# Mutating an antibody Fv against a Mycobacterium avium replication-relaxation family protein

Target sequence: MTTPNTGGSDRLHVVLLRLLADHHNALTTAQLRDLATEDLDRVGGVPLVNEVVYRALRTLLRRGTVRRHRSGGRHVQWSLTPSGRAAVHTESRAQ

Starting Fv: VH: QVQLVQSGAEVKKPGASVKVSCRASGYTFTSNAISWVRQAPGQGLEWMGWINPNTGNTDYSQKLQGRVTMTTDTSTNTVYMELRTLQSDDTAVYYCARLNFNKDKGSWHGSMDVWGQGTTVTVSS VL: DVVMTQSPLSLPVTLGQPASISCRSSQSLSEIFGRNRLNWFQQGPGQSPRRLIYKASNRDSGVPDRFSGSGSGTDFTLKISRVEAEDVGVYYCMQRFGGRDTFGGGTKVEIK

The target was a replication-relaxation family protein from Mycobacterium avium. The site included the target's H23–L27 loop, flanked by helices bearing the acidic D22, D34, E38 and D39. Nearby lay target strands carrying R67, H69 and S79, and a helix presenting R85, V88 and H89.

All structures, and all verdicts on whether binding rose, fell or held, came from computation rather than measurement. Each variant was built on and compared with the template, meaning the best design so far. Residues are numbered sequentially along each chain, not by an antibody scheme.

## Light-chain G99H

Light-chain G99H, in CDR-L3, ranked worse than the starting Fv. Histidine adds bulk and restricts a backbone that glycine leaves flexible, but neither design could be placed reliably on the target, so no contacts explained the result.

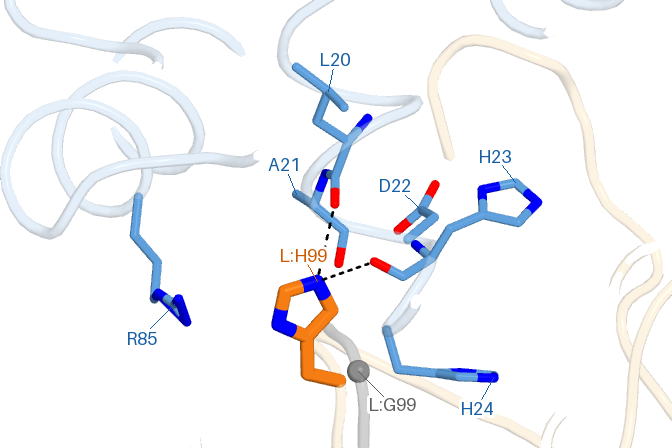
Light-chain G99H (old residue gray, new orange) is shown near target D22, H23, H24 and R85 (blue), with the old binder laid onto the new pose. Only one of the repeated predictions is pictured each time, with dashes for its possible hydrogen bonds; only those that persist from model to model count as bonds in the text.

## Light-chain R96F

Computed binding went down with light-chain R96F. The mutation exchanged a positive charge in CDR-L3 for an aromatic ring. The binding mode remained uncertain, leaving the cause unknown.

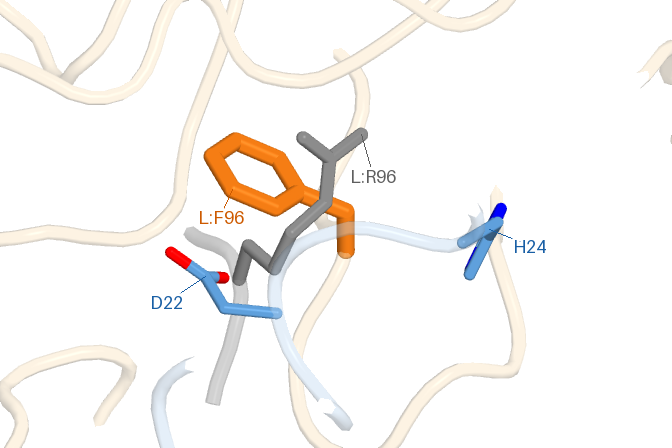
Light-chain R96F is shown beside target D22 and H24.

## Light-chain I32F, K55G and R100H

The combination of light-chain I32F, K55G and R100H underperformed in silico. It enlarged a hydrophobic residue in CDR-L1 and removed positive charge from CDR-L2 and CDR-L3. No dependable pose emerged, and the effects could not be separated.

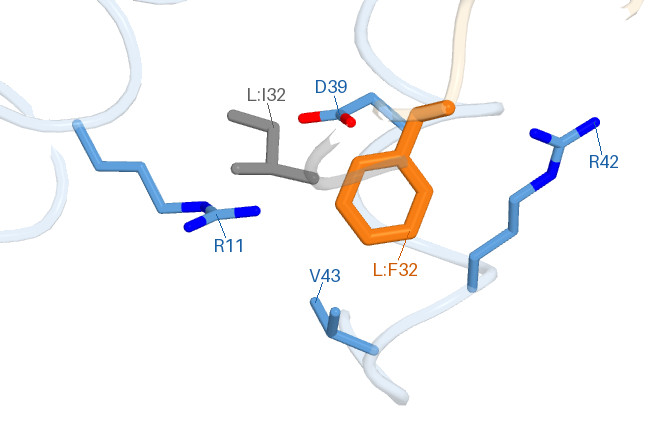
Light-chain I32F is shown near target R11, D39 and R42, with the old binder laid onto the new pose.

## Light-chain G98L

Light-chain G98L ranked better and became the template. The Fv now adopted a defined pose, in which this CDR-L3 leucine rested against target R18, A21 and V88 while its backbone hydrogen-bonded to target D22. Leucine probably supplied a nonpolar anchor between the helices that glycine could not.

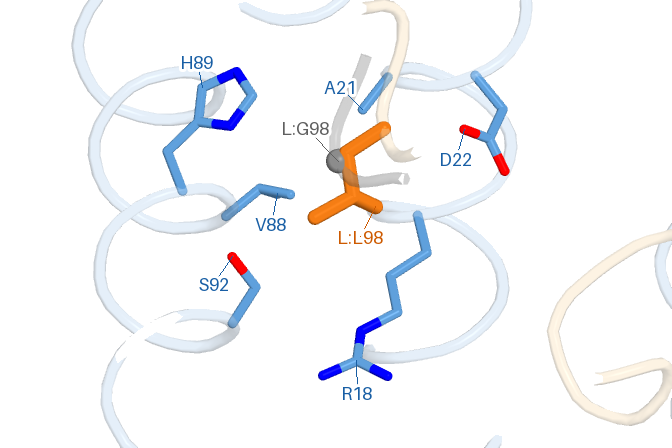
Light-chain G98L is shown among target R18, A21, D22 and V88.

## Heavy-chain A33S

The modelled interface deteriorated with heavy-chain A33S in CDR-H1. Serine met target H24 as alanine had, but heavy-chain T55 left target H69 and light-chain L98 left target A21. New light-chain contacts with target V15 and E38 apparently did not compensate.

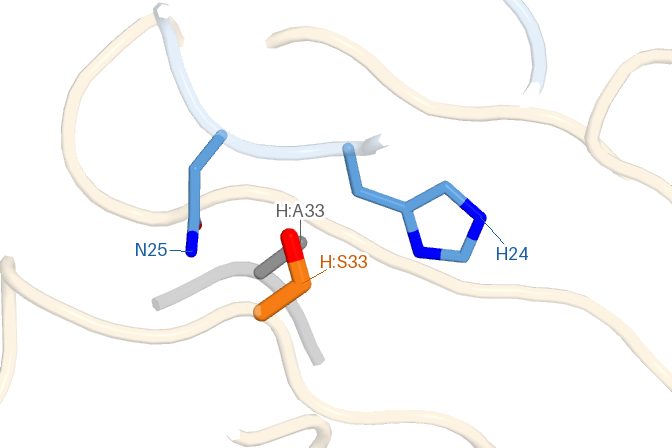
Heavy-chain A33S is shown beside target H24 and N25.

## Heavy-chain A33Y and L99F, light-chain L98F

Heavy-chain A33Y and L99F with light-chain L98F ranked far worse, and the pose became uncertain. Both heavy-chain positions had lain against target H24, while the light-chain leucine had sat among target R18, A21 and V88. Aromatic rings may have overcrowded these spaces, although no single mutation could be blamed.

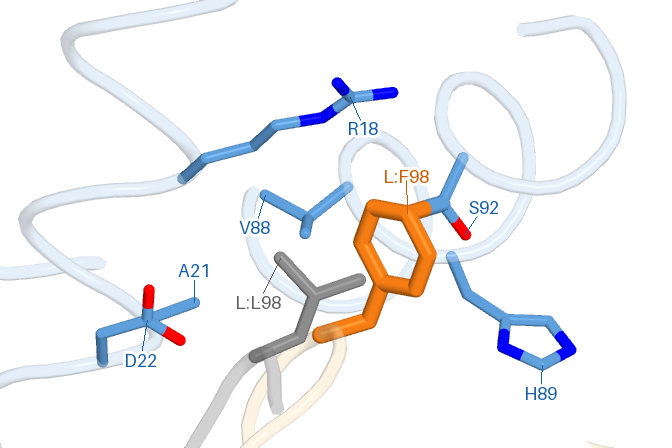
Light-chain L98F is shown among target R18, A21, V88 and H89.

## Heavy-chain N54S, D59V and L99I

Computed binding fell sharply with heavy-chain N54S, D59V and L99I, and no reliable pose remained. In the template, heavy-chain N54 had only grazed target A26 and Q77, whereas heavy-chain D59 had contacted target R85 and hydrogen-bonded to target H89. Valine could not supply that bond, and isoleucine's different branching may have altered the fit against target H24.

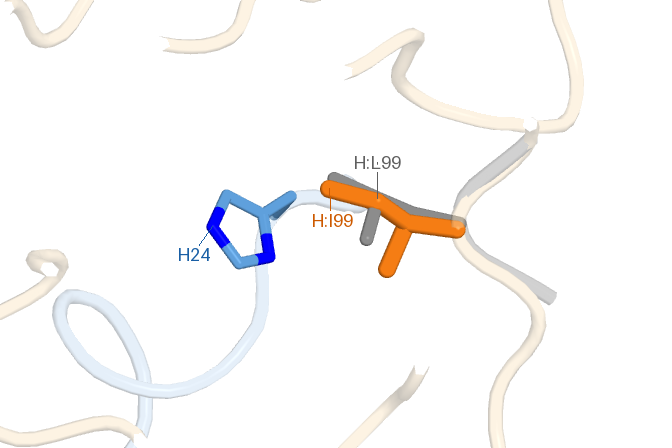
Heavy-chain L99I is shown beside target H24, with the variant laid onto the earlier pose.

## Heavy-chain N57D, light-chain E31D and L98G

A variant carrying heavy-chain N57D with light-chain E31D and L98G greatly underperformed in silico and could not be placed with confidence. Heavy-chain N57 had hydrogen-bonded to the backbone of target L80, and the backbone of light-chain E31 to target R42. Removing the leucine that had established the pose was a plausible cause, though the aspartates may also have contributed.

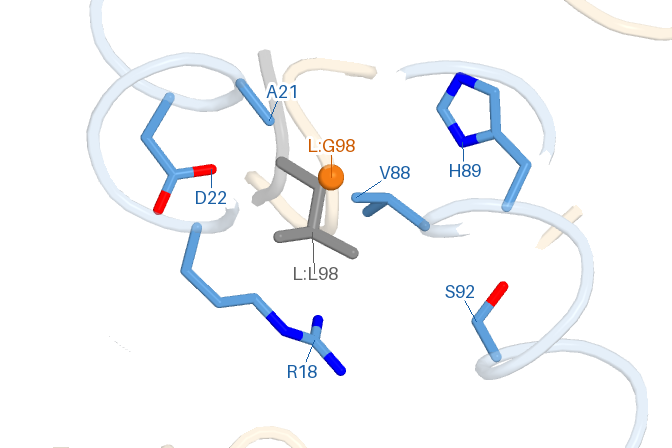
Light-chain L98G is shown among target R18, A21, D22 and V88.

## Heavy-chain A33L and N52L, light-chain G34M

Together, heavy-chain A33L and N52L and light-chain G34M ranked far worse, leaving no well-defined complex. Leucine could not reproduce the hydrogen bond from heavy-chain N52 to the backbone of target H24, and enlarging heavy-chain A33 may have crowded the same histidine. Light-chain G34 had merely skirted target D39 and R42, so methionine's role was unclear.

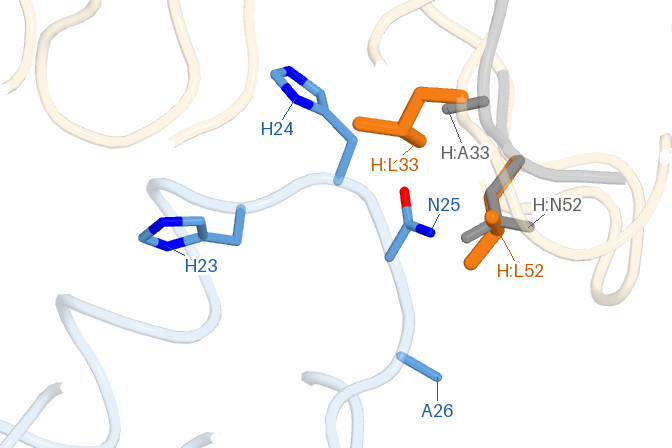
Heavy-chain N52L and A33L are shown near target H23 through A26, with the variant laid onto the earlier pose.

## Heavy-chain D59N

Heavy-chain D59N, in CDR-H2, lowered computed binding. Asparagine lost the hydrogen bond to target H89 and scarcely reached target R85, suggesting that aspartate's charge suited this basic patch. Target H24 also lost a hydrogen bond with heavy-chain W50 while gaining one with light-chain R96.

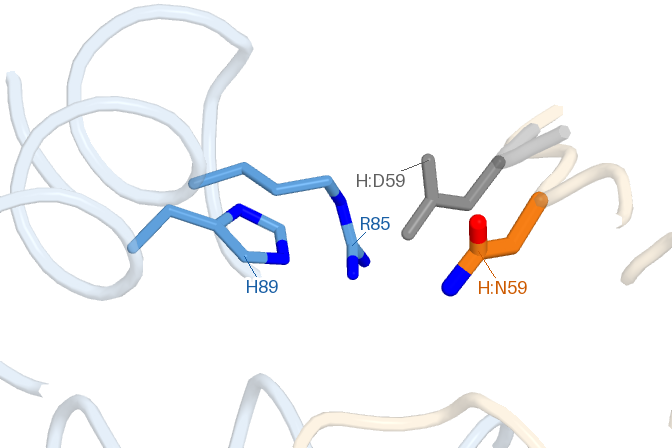
Heavy-chain D59N is shown beside target R85 and H89.

## Heavy-chain L99E

The modelled interface improved with heavy-chain L99E, which joined light-chain G98L in the template. This CDR-H3 glutamate kept leucine's contact with target H24, and both its backbone and that of heavy-chain A33 now hydrogen-bonded to target N25. Heavy-chain F101 lost contact with that asparagine.

Farther away, light-chain K55 formed a salt bridge with target E38, and light-chain R35 reached target D39. Because the new hydrogen bonds used the binder's backbone, the benefit may have come from a resettling of the interface.

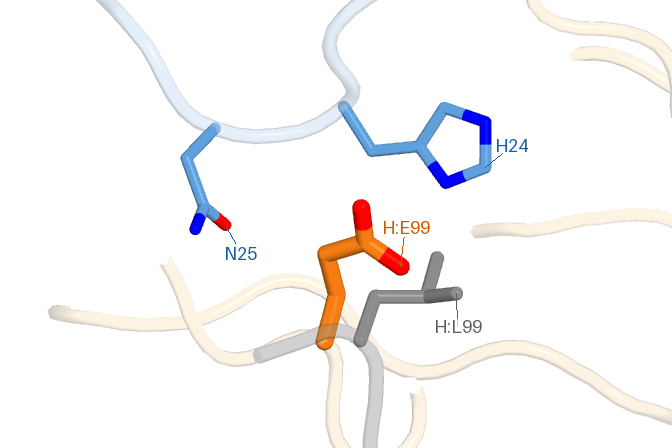
Heavy-chain L99E is shown beside target H24 and N25.

## Light-chain R37Y

Light-chain R37Y, in CDR-L1, ranked about the same and was not kept. Arginine's salt bridge with target D22 gave way to tyrosine packing against target D22 and H23, with a hydrogen bond to the latter. Heavy-chain E99 also gained a hydrogen bond to target H24. Gains and losses appeared to balance.

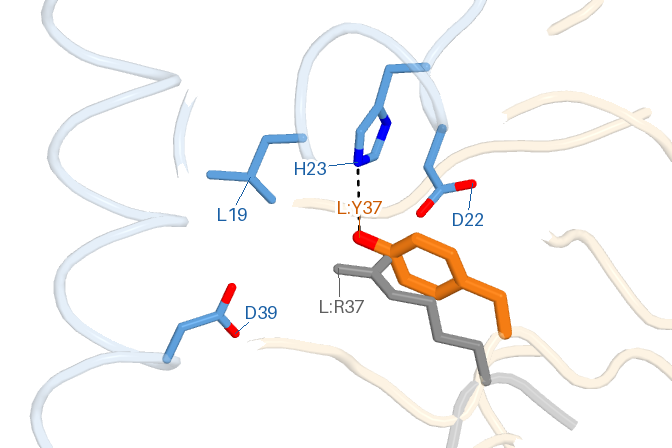
Light-chain R37Y is shown among target L19, D22, H23 and D39.

## Heavy-chain W108S

With heavy-chain W108S, computed binding went down steeply. The CDR-H3 tryptophan had covered target Q31, D34 and L35 and hydrogen-bonded to that aspartate. Serine made only a backbone hydrogen bond to target H23, and neighbouring heavy-chain S107 lost its bond to target E38. A small hydroxyl group probably could not replace the indole's broad surface against this helix.

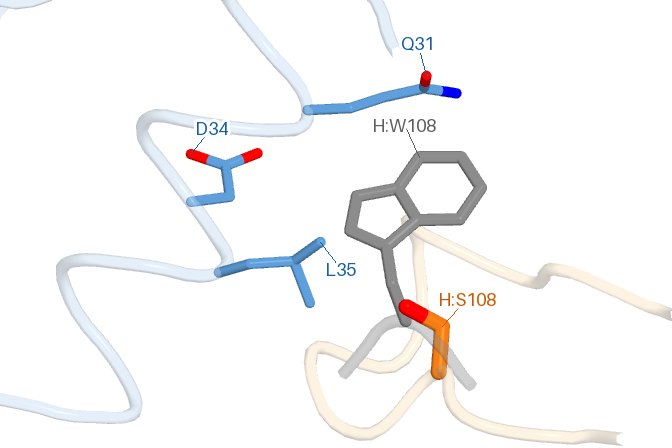
Heavy-chain W108S is shown beside target Q31, D34 and L35.

## Light-chain F33Y, R35K and R96K

Light-chain F33Y, R35K and R96K made the modelled interface deteriorate severely. Phenylalanine had spanned target R11, V14, V15 and R18; tyrosine retained only the last of these and hydrogen-bonded to target D22. The lysines made only glancing contacts, whereas light-chain R35 had lain against target D39, and light-chain R96 against target D22 and H24. Each exchange was chemically conservative, yet together they shed considerable packing.

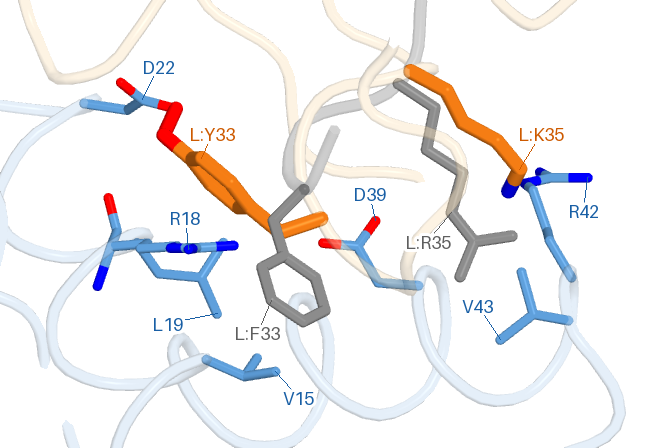
Light-chain F33Y and R35K are shown near target V15, R18, D22 and D39.

## Heavy-chain T55S

Heavy-chain T55S ranked far worse. The CDR-H2 threonine had leaned on target H69 and hydrogen-bonded through its backbone to target R67, whereas serine held no lasting contact. Heavy-chain E99 also lost its bond to target N25, and light-chain R96 slipped from target H24. Threonine's methyl group may therefore have helped to seat more than its own loop.

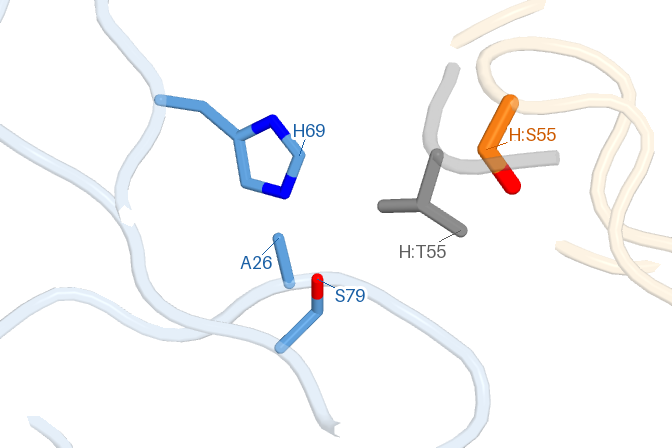
Heavy-chain T55S is shown near target A26, H69 and S79.

## Heavy-chain G110E, light-chain F33W and N36K

Heavy-chain G110E with light-chain F33W and N36K outperformed the template in silico, and all three mutations were carried forward. Where glycine had made no stable contact, the CDR-H3 glutamate lay along target H23, H24 and N25. It hydrogen-bonded to the backbone of target H24 and N25 and to the N25 side chain. Heavy-chain E99 gained a hydrogen bond to target H24.

In CDR-L1, lysine replaced an unengaged asparagine, contacting target E38 and forming a salt bridge with target D39, which light-chain R35 released. Tryptophan touched only target R18, covering less of the helix than phenylalanine had. The contacts pointed to the glutamate and lysine as likely contributors, but no variant isolated them.

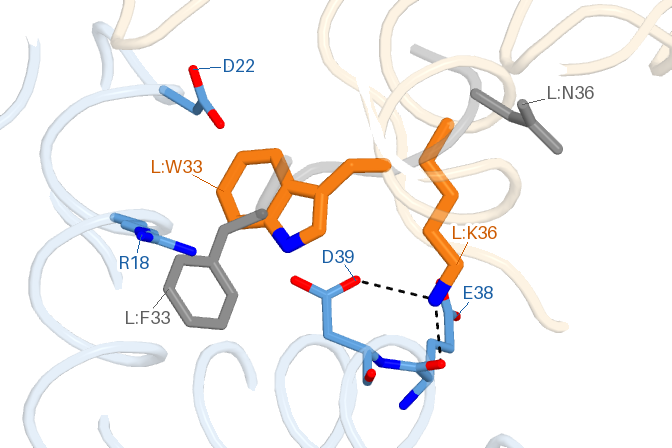
Light-chain F33W and N36K are shown near target R18, D22, E38 and D39, with the old binder laid onto the new pose.

## Heavy-chain N57D and F101L, light-chain R37Y

Computed binding was essentially unchanged by heavy-chain N57D and F101L with light-chain R37Y, so the template stood. Aspartate kept asparagine's hydrogen bond to target S79 and added a salt bridge with target R67. Leucine only brushed target H23, L27 and Q31, where phenylalanine had packed. Tyrosine contacted target D22 and H23 but gave up arginine's salt bridges with target D22 and D39. Opposing effects may have cancelled.

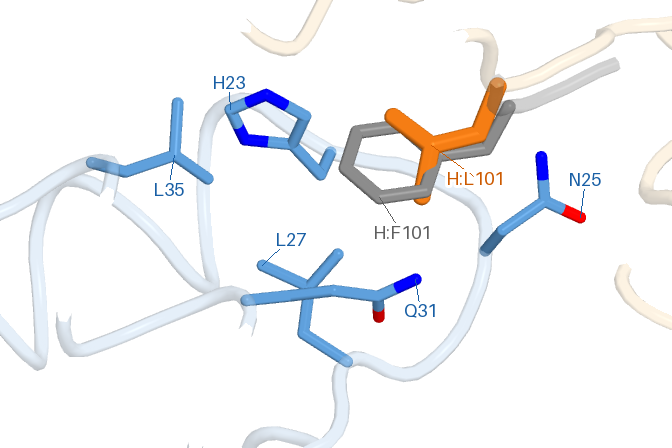
Heavy-chain F101L is shown among target H23, N25, L27 and Q31.

## Light-chain R96N

Light-chain R96N underperformed in silico. Arginine had lain against target D22 and H24 and hydrogen-bonded to the D22 backbone, whereas asparagine hardly reached that aspartate. Light-chain G99 and K36 also lost their bonds to target D22 and D39, respectively, although light-chain W33 and R35 gained contacts. Arginine's length and guanidinium group probably both mattered, consistent with the earlier phenylalanine and lysine variants.

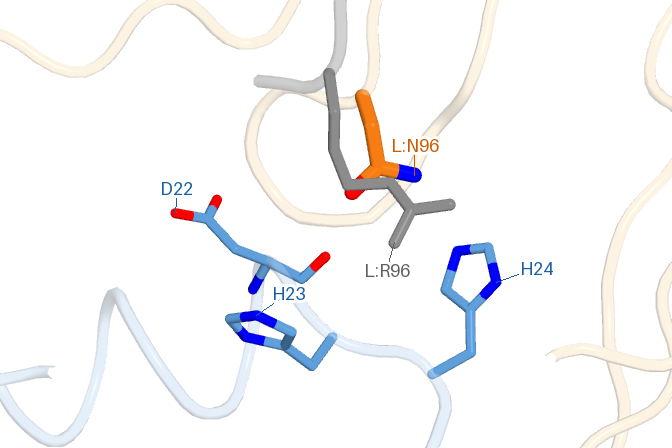
Light-chain R96N is shown beside target D22, H23 and H24.

## The resulting design

The best design overall carried heavy-chain L99E and G110E with light-chain F33W, N36K and G98L. It ranked far better than the starting Fv and had a confidently predicted interface.

Final Fv: VH: QVQLVQSGAEVKKPGASVKVSCRASGYTFTSNAISWVRQAPGQGLEWMGWINPNTGNTDYSQKLQGRVTMTTDTSTNTVYMELRTLQSDDTAVYYCARENFNKDKGSWHESMDVWGQGTTVTVSS VL: DVVMTQSPLSLPVTLGQPASISCRSSQSLSEIWGRKRLNWFQQGPGQSPRRLIYKASNRDSGVPDRFSGSGSGTDFTLKISRVEAEDVGVYYCMQRFLGRDTFGGGTKVEIK

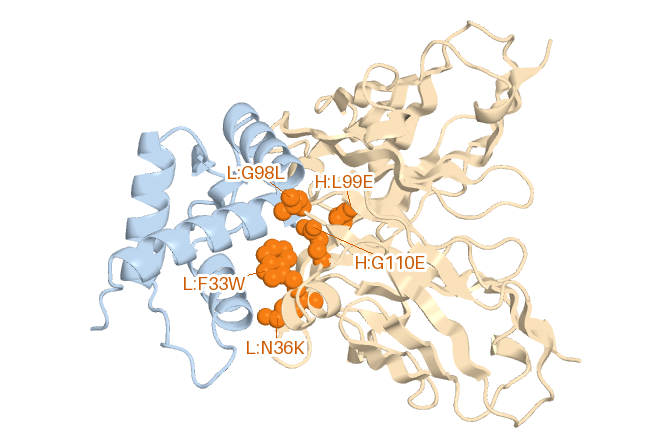
The whole complex is shown with the target pale blue, the binder pale orange and the side chains that differ from the start as orange spheres.

## What the target wants from a binder

The predictions favored a close polar fit around target H23, H24 and N25. Glutamates at heavy-chain 99 and 110 supplied it, together with heavy-chain W50 and N52, a small alanine at heavy-chain 33 and a long arginine at light-chain 96.

Around that centre, they favored well-sized packing groups: leucine at light-chain 98 against target A21 and V88, tryptophan at heavy-chain 108 across target Q31, D34 and L35, and threonine at heavy-chain 55 against target H69. Charges were complementary, with light-chain K36, R37 and K55 and heavy-chain K103 facing the target's acidic residues, and heavy-chain D59 beside target R85. Light-chain 37 also tolerated tyrosine.

The predictions argued against trimming the packing residues, neutralizing heavy-chain D59 or replacing light-chain R96. Bulky hydrophobic groups around target H24 also appeared unfavorable, although they were tried only in combinations.